# A nanobody against the quinol monooxygenase YgiN

The target is YgiN, a small protein from Bacillales annotated as a quinol monooxygenase.

Target sequence: MLTIIAKMIAKEGKEEETFQVLKKLIKPTQEEDGNILYNLHRQPDNPKAFFFYEVWASEEAFQAHTQSEHILRYREKMSDLLDEREVYPLSKID

The site spans a helical stretch, from Glu59 to Ser79, and the neighbouring strand, from Asp83 to Pro89. It mixes charged side chains with hydrophobic ones such as Phe62, Met78 and Val87. The binder is a nanobody of 114 residues.

Starting design: QVQLVESGGGLVQVGGSLRLSCVVSGSIGRLYVMGWYRQAPGKRREMVADIYFFDSAFYAGSVKGRFTISRDNAKKTSYLQMNNVKPEDTGVYYCRLISSGSYWGQGTQVTVSS

This is the structural model for those sequences.
Amino acid sequence: MLTIIAKMIAKEGKEEETFQVLKKLIKPTQEEDGNILYNLHRQPDNPKAFFFYEVWASEEAFQAHTQSEHILRYREKMSDLLDEREVYPLSKID
Amino acid sequence: QVQLVESGGGLVQVGGSLRLSCVVSGSIGRLYVMGWYRQAPGKRREMVADIYFFDSAFYAGSVKGRFTISRDNAKKTSYLQMNNVKPEDTGVYYCRLISSGSYWGQGTQVTVSS
């Protein structure tokens, strides 16, 4: 299993547009083979900060996700919407 | 310690090509993301491209179709191939690694001249 934390910081004045774009990713991603969890979070005291918490059955499932139509469309908009993007691939400790 | 060293910057004519390299030293896990960012004078650092641990690459709209990011996992090296460069591509280019932490290189200058 693969855990992903993705952090996105919207450009000033782009907070609402960013929210709407990211929100549209949720349902298509949850319908992908191998998606276990895909949740969008917003930082309470920073309206520009958005986080995806993701769990994937395999690295291959996540790789397929990064090539999906809905992700490729989002990527085309990313430079106009975001100041920063960070993606952390994680292993669960237990 | 993890360190990133960029190379390959310099002067390039409009419409020309340049290849940047970023070598990672130190111990890193198998799952990492490498990226390239740039900063023009007086502007914020902006993402240019990144490449995931399975070689899925993503590009800023301003460089898509002109720049190609790649990596060589055996050499722990990322490459940014810059083709058909434009004056707006001028800036300091930074390599970034995201693994157990977020690491930056010192930057390499690219100057596009007419």

Numbering runs sequentially along each chain and follows no antibody scheme. At the outset, the binder's CDR2 lies mainly against the helices, its CDR1 reaches target Glu59 and Pro89, and its CDR3 rests on the strand. All structures and binding effects here come from computation rather than measurement. Each mutant is made from the best design so far, the working design, and compared with it.

## CDR2 along the helices

After S56E, predicted affinity for the target is sharply reduced. Binder Ser56 hydrogen-bonds to target Thr66 and Gln67, whereas the glutamate mutant has no reliable docked structure. A longer, charged side chain probably cannot stand in for the compact hydroxyl.

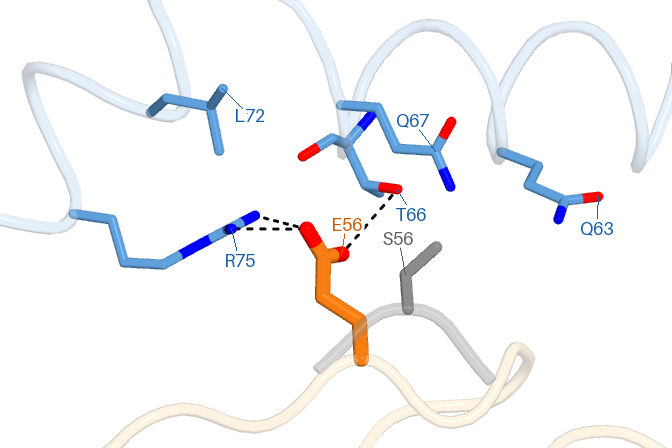
S56E near target Thr66, Gln67 and Arg75, with the old side chain gray, the new one orange and target residues blue. Only one of the repeated predictions is pictured each time, with dashes for its possible hydrogen bonds; the text goes by what most predictions agree on, which may be fewer bonds.

Following F58Q, the binder is expected to hold the target far less tightly. Binder Phe58 lies against target Arg75, and with glutamine there the complex cannot be placed with confidence. An aromatic face suits arginine's flat guanidinium and aliphatic stem, and a flexible amide is presumably a poor substitute.

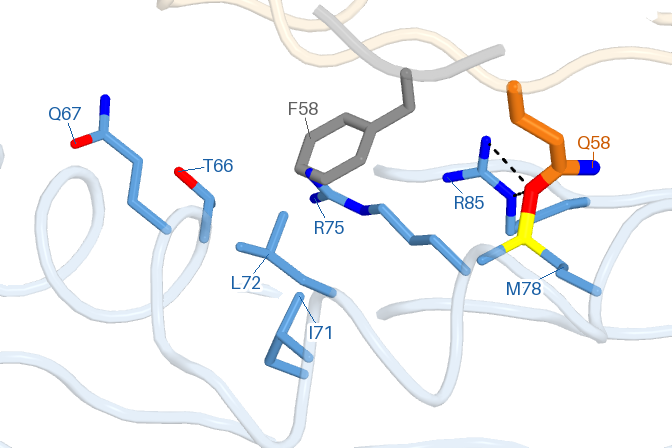
F58Q with target Arg75, Met78 and Arg85.

## The strand around Val87 and Pro89

In the V33I+F53I mutant, modelled recognition of the target is poorer. Binder Val33 and Phe53 both touch target Pro89, and Phe53 also meets target Phe62. Both positions stay hydrophobic, yet no dependable pose emerges. Shape may matter here, though either change could be responsible.

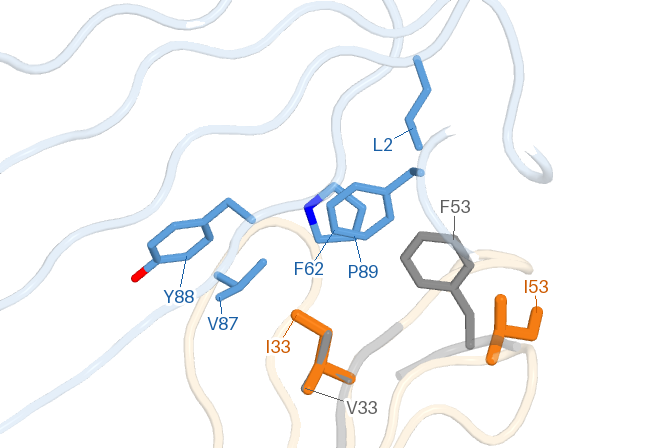
V33I+F53I laid onto the earlier design's pose, near target Phe62, Val87 and Pro89.

With V33Q, computed binding is likely better than the working design's. Binder residue 33 gives up its contact with target Pro89 and hydrogen-bonds to the backbone of target Val87. Glutamine has the reach and the amide to satisfy an exposed strand edge, which valine cannot do. Binder Met47 also settles against target Arg85, and binder Gly61 now bonds to target Ser79 backbone to backbone. V33Q is carried forward.

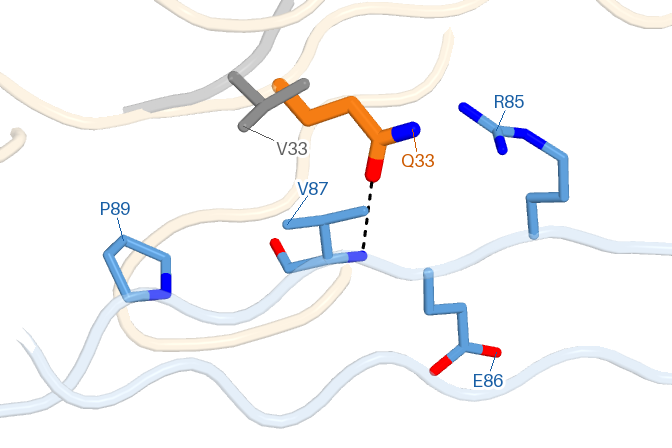
V33Q beside target Arg85, Glu86, Val87 and Pro89.

## The loop tips around Phe62

Benchmarked against the working design, Y52W+F54N comes out lower in predicted binding. Binder Tyr52 hydrogen-bonds to target Arg85 and lies against it and Val87; tryptophan keeps Val87 and reaches Phe62 but lets go of Arg85. Binder Asn54 trades the ring's packing on target Phe62 and Gln63 for a hydrogen bond to Thr66. Binder Gln33 also loses its backbone bond. The lost polar contacts may outweigh the gains, but the two changes cannot be separated here.

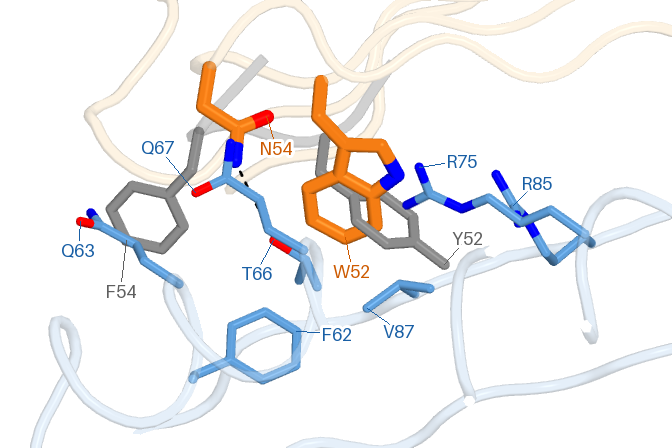
Y52W+F54N among target Phe62, Gln63, Thr66, Arg85 and Val87.

Versus the working design, L31V+F54L is predicted to bind worse. Binder Leu54 keeps phenylalanine's partners, target Phe62 and Gln63. The shorter Val31, however, no longer reaches target Glu59 and Pro89, and the salt bridge from binder Arg30 to that glutamate disappears. New contacts from binder Tyr32 and Phe53 apparently do not compensate. This points toward CDR1, without clearing the change at 54.

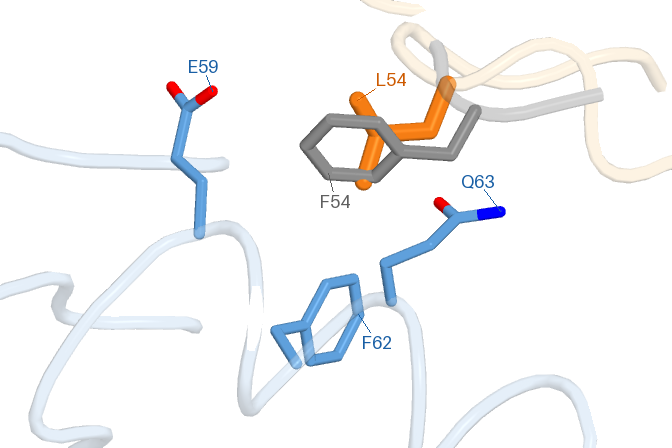
F54L beside target Glu59, Phe62 and Gln63.

## The Arg75 patch and the strand edge

After F58N, computed affinity falls steeply. In the working design, binder Phe58 covers target Arg75, Met78, Ser79 and Arg85, while asparagine touches only Met78. The Met47 and Gly61 contacts that came with V33Q are lost too. As with glutamine, an amide seems unable to replace the broad ring. Phe58 stays.

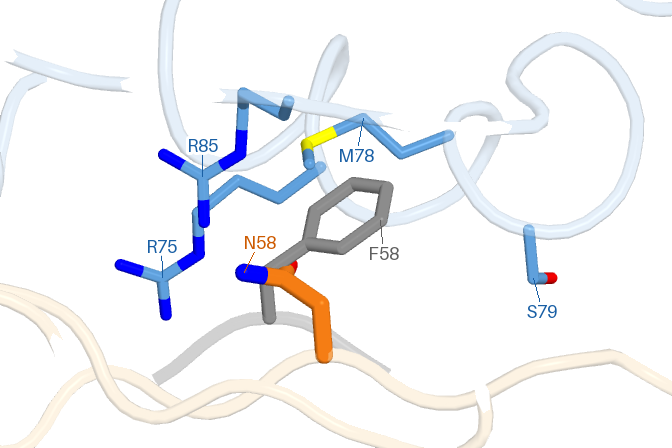
F58N with target Arg75, Met78, Ser79 and Arg85.

Following R30Y+Q33H+A57Q+Y59Q, the binder should, by prediction, grip less tightly. Binder Tyr30 replaces the salt bridge to target Glu59 with a hydrogen bond and packing. His33 keeps the bond to the target Val87 backbone and adds packing on Glu86 and Val87. Binder Gln57 bonds through backbone to target Arg75, and binder position 59 only grazes target Ser79 either way. These contacts look reasonable and do not explain the decline.

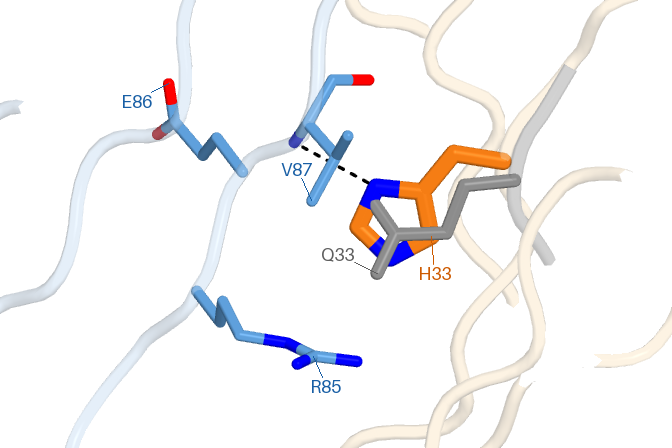
Q33H against target Arg85, Glu86 and Val87.

## CDR3 and its neighbours on the strand

In the I98N mutant, predicted recognition is much poorer. Binder Ile98 rests on target Glu86 and Tyr88, and asparagine leaves the complex without a trustworthy pose. The tyrosine ring and glutamate stem probably form a nonpolar ledge that suits isoleucine better than a small amide.

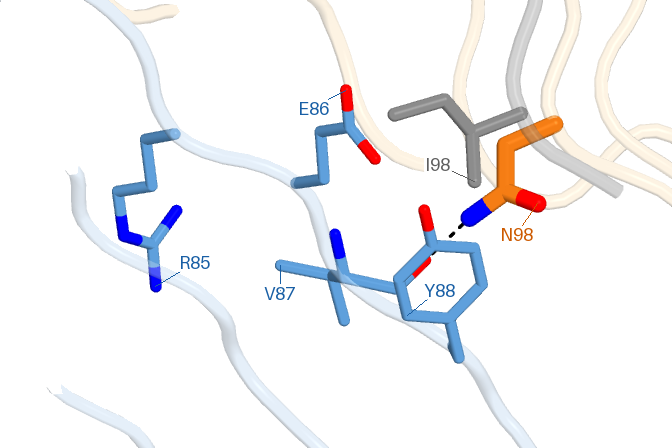
I98N near target Glu86 and Tyr88.

With L31I+Q33F+F58L+I98L, modelled binding is likely far worse than the working design's. No convincing complex forms. Three changes look conservative, but they reshape contacts with target Pro89, the Arg75 patch and Tyr88, while phenylalanine at binder 33 cannot make glutamine's hydrogen bond. Hydrophobicity alone seems insufficient, though no single change can be blamed.

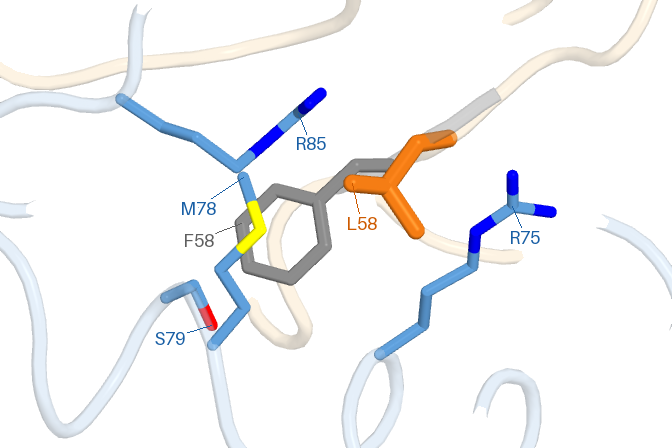
F58L with target Arg75, Met78, Ser79 and Arg85.

Set against the working design, L31M+S56K+F58I+R96S places far lower in computed binding. The nanobody docks differently. Binder Lys56, formerly a serine skimming target Thr66 and Arg75, pairs with target Glu60. Binder Ile58 moves to target Gln63 and Gln67, and Met31 finds no stable partner. Binder Ser96 bonds to target Arg75, in place of arginine's salt bridges to target Glu84 and Glu86. The new contacts belong to another pose and evidently do not repay the loss of the old ones.

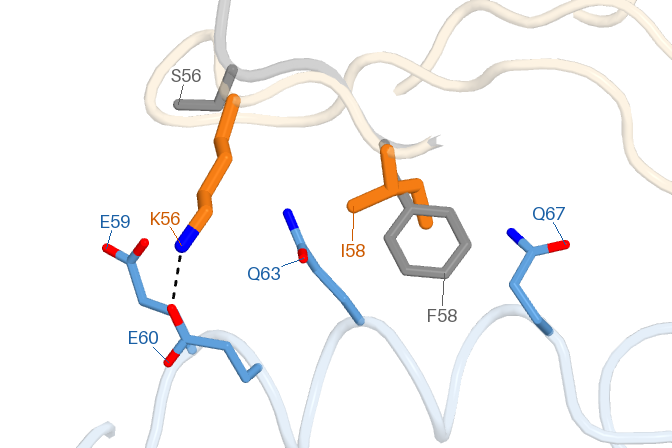
S56K and F58I near target Glu59, Glu60, Gln63 and Gln67, with the old binder laid onto the new pose.

## CDR2 between helix and strand

Versus the working design, Y52W+D55G is predicted to bind better. Binder Trp52 again gives up tyrosine's hydrogen bond to target Arg85, and this time spreads across target Phe62, Val87 and Pro89, a hydrophobic patch suited to an indole. Binder position 55 makes no lasting contact as either residue, but glycine may ease the turn or remove an unhelpful charge. Since Y52W fared worse alongside F54N, context seems to matter, and the gain belongs to the pair. Both are carried forward.

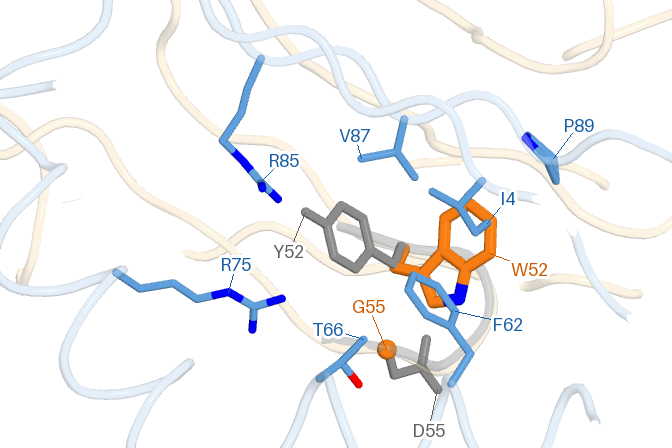
Y52W+D55G with target Phe62, Arg85, Val87 and Pro89.

After R30K+F53W+F54N+A57T, predicted affinity improves. Binder Phe53 has no persistent contact in the working design, but Trp53 hydrogen-bonds to target Glu59 and packs against Glu59, Phe62, Val87 and Pro89. An indole offers both a donor and a broad nonpolar face, matching this mixed surface. Binder Asn54 keeps the packing on target Gln63 and adds hydrogen bonds to it and Thr66. Binder Thr57, where alanine only brushed target Arg75, bonds to it through backbone.

The neighbours adjust as well. Binder Trp52 shifts from target Pro89 to Arg85, binder Tyr32 meets Pro89, and binder Gln33 adds a bond to the Arg85 backbone. Binder Lys30 loses the salt bridge to target Glu59, and binder Leu31 lifts away. Trp53 is a plausible source of the gain, but is not tested alone. All four changes are kept.

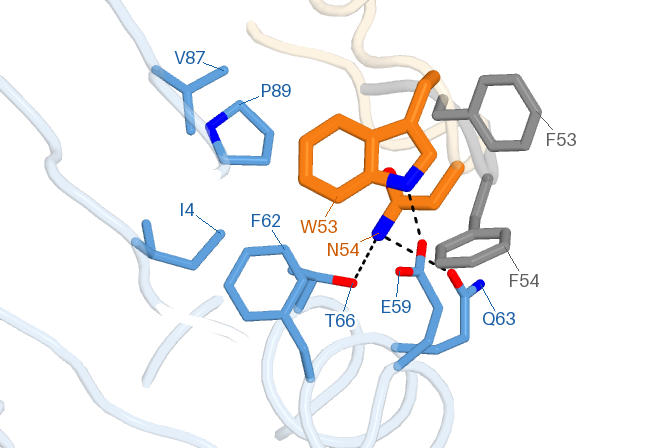
F53W and F54N among target Glu59, Phe62, Gln63, Thr66, Val87 and Pro89.

## Around Arg85 and Arg75

Following Q33N+D50Q+W53S+F58D, the binder is expected to attach far more weakly. No pose can be trusted. The changes shorten the amide that reaches the target strand, neutralize binder Asp50's salt bridge to target Arg85, and remove two rings. An aspartate near target Arg75 and Arg85 might look attractive, but it does not rescue this combination.

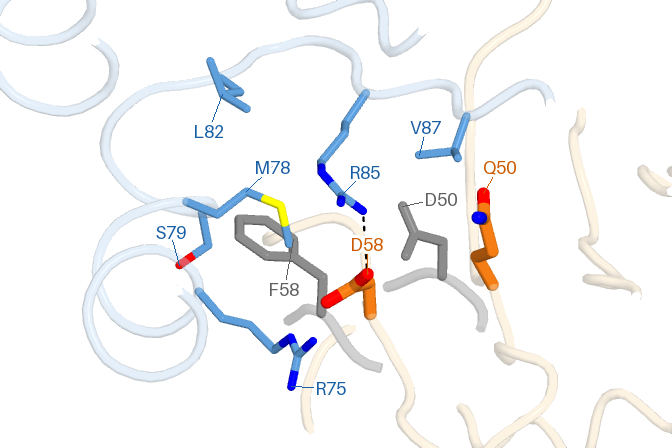
F58D and D50Q near target Arg75, Met78, Arg85 and Val87.

In the Y32F+S56G+T57S+Y59D mutant, computed recognition is much poorer. Beforehand, binder Tyr32 lies on target Pro89, Ser56 and Thr57 both bond to target Arg75, and Tyr59 skims target Ser79. Afterwards the docking is unresolved. Losing the serine hydroxyl and loosening the loop could contribute, but the cause is uncertain.

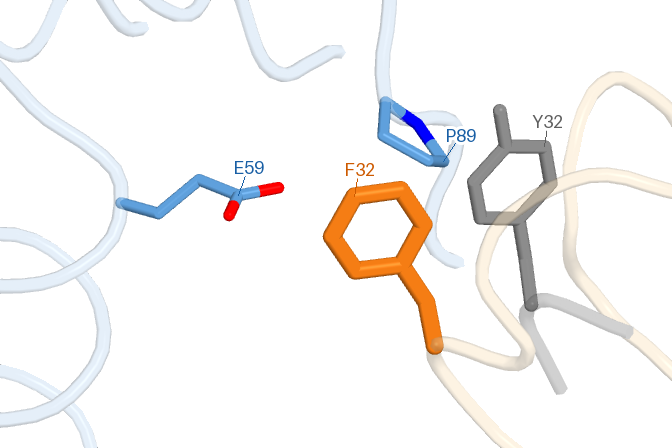
Y32F beside target Glu59 and Pro89.

With F58I+Y59L, predicted binding is likely far below the working design's. Binder Ile58 touches the same partners as phenylalanine, target Arg75, Met78 and Arg85, and binder position 59 remains marginal. The visible loss is at binder Met47, which leaves target Leu82, Glu84 and Arg85, suggesting that the framework sits differently.

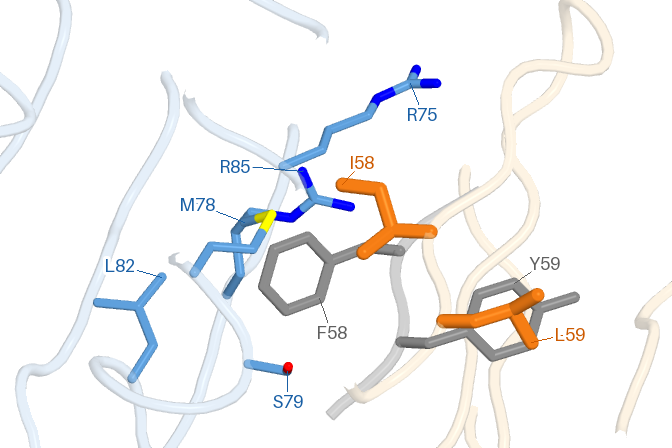
F58I+Y59L with target Arg75, Met78, Ser79, Leu82 and Arg85.

Compared with the working design, D50E+W52D+S56T+T57R falls far lower in modelled binding. There is no credible docked arrangement. Aspartate replaces the binder's indole over target Phe62 and Val87, and glutamate lengthens the partner of target Arg85. The two residues bonded to target Arg75 also change, one becoming a like charge. Any of these could be costly.

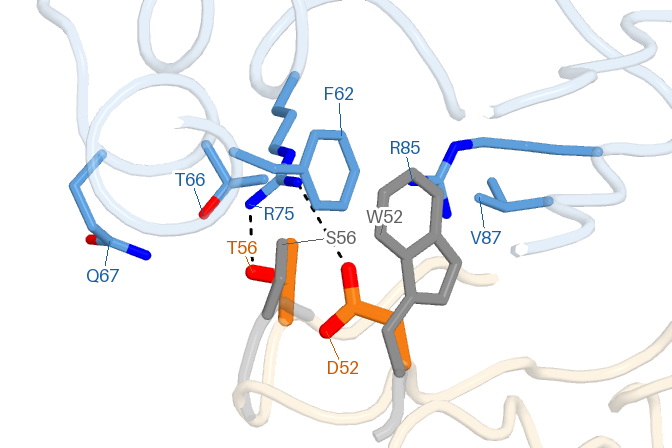
W52D and S56T near target Phe62, Thr66, Arg75, Arg85 and Val87.

Versus the working design, F58I alone is predicted to bind far worse, so the earlier drop does not require Y59L. Binder Ile58 again keeps target Arg75, Met78 and Arg85, while binder Tyr37 leaves target Glu84 and binder Met47 leaves Leu82 and Glu84. Touching the same residues is evidently not enough. Together with the amide mutants, this suggests that the flat ring itself matters, perhaps by also seating the framework.

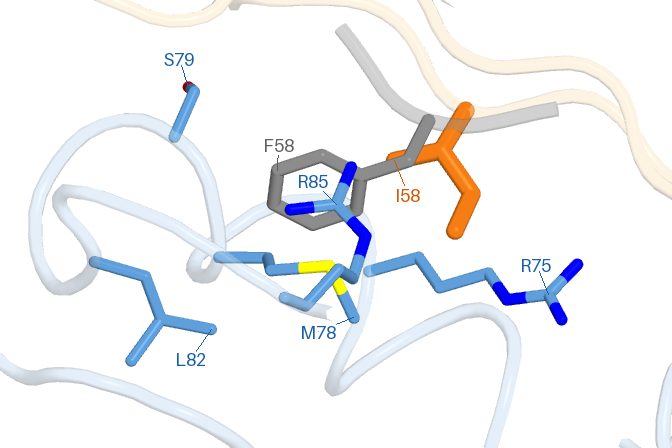
F58I with target Arg75, Met78, Leu82 and Arg85.

## The CDR2 tip at Gln63

After N54F, predicted affinity is essentially unchanged. Binder Asn54's hydrogen bonds to target Gln63 and Thr66 give way to packing on Phe62, Gln63 and Thr66, while binder Trp53 loses target Val87. Polar and nonpolar contacts seem to trade about evenly, so F54N probably contributed little to the earlier four-change gain. Asn54 stays.

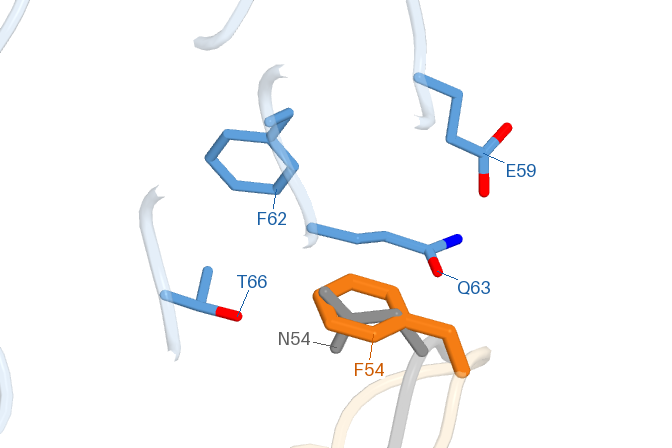
N54F beside target Phe62, Gln63 and Thr66.

## What the target wants

The best design carries R30K+V33Q+Y52W+F53W+F54N+D55G+A57T. It is predicted to bind far better than the starting design, with a confidently modelled interface.

Final design: QVQLVESGGGLVQVGGSLRLSCVVSGSIGKLYQMGWYRQAPGKRREMVADIWWNGSTFYAGSVKGRFTISRDNAKKTSYLQMNNVKPEDTGVYYCRLISSGSYWGQGTQVTVSS

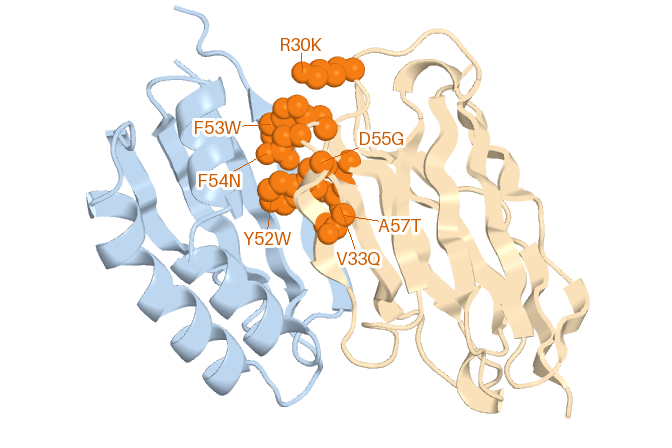
The whole final complex, target pale blue and binder pale orange, with side chains that differ from the start as orange spheres.

The predictions favor three features that single changes support: phenylalanine at binder 58 over target Arg75, Met78 and Arg85, isoleucine at binder 98 against target Glu86 and Tyr88, and glutamine at binder 33 bonding to the strand backbone. They also favor tryptophans at binder 52 and 53 over the patch formed by target Phe62, Val87 and Pro89, with glycine at 55, although these arrive only in combinations.

Around that core, the best model keeps a small hydroxyl at binder 56 and salt bridges from binder Asp50 to target Arg85 and from binder Arg96 to target Glu84 and Glu86. Neither charged binder residue is tested alone. Binder 54 accepts asparagine or phenylalanine in the final setting, and the design does without a salt bridge at binder 30.

The predictions argue against replacing the ring at binder 58 with an amide or even isoleucine, putting asparagine at 98, or putting glutamate at 56. For all its charges, this site appears to want well-fitted rings and hydrophobic side chains, with polar groups placed where a partner lies within reach.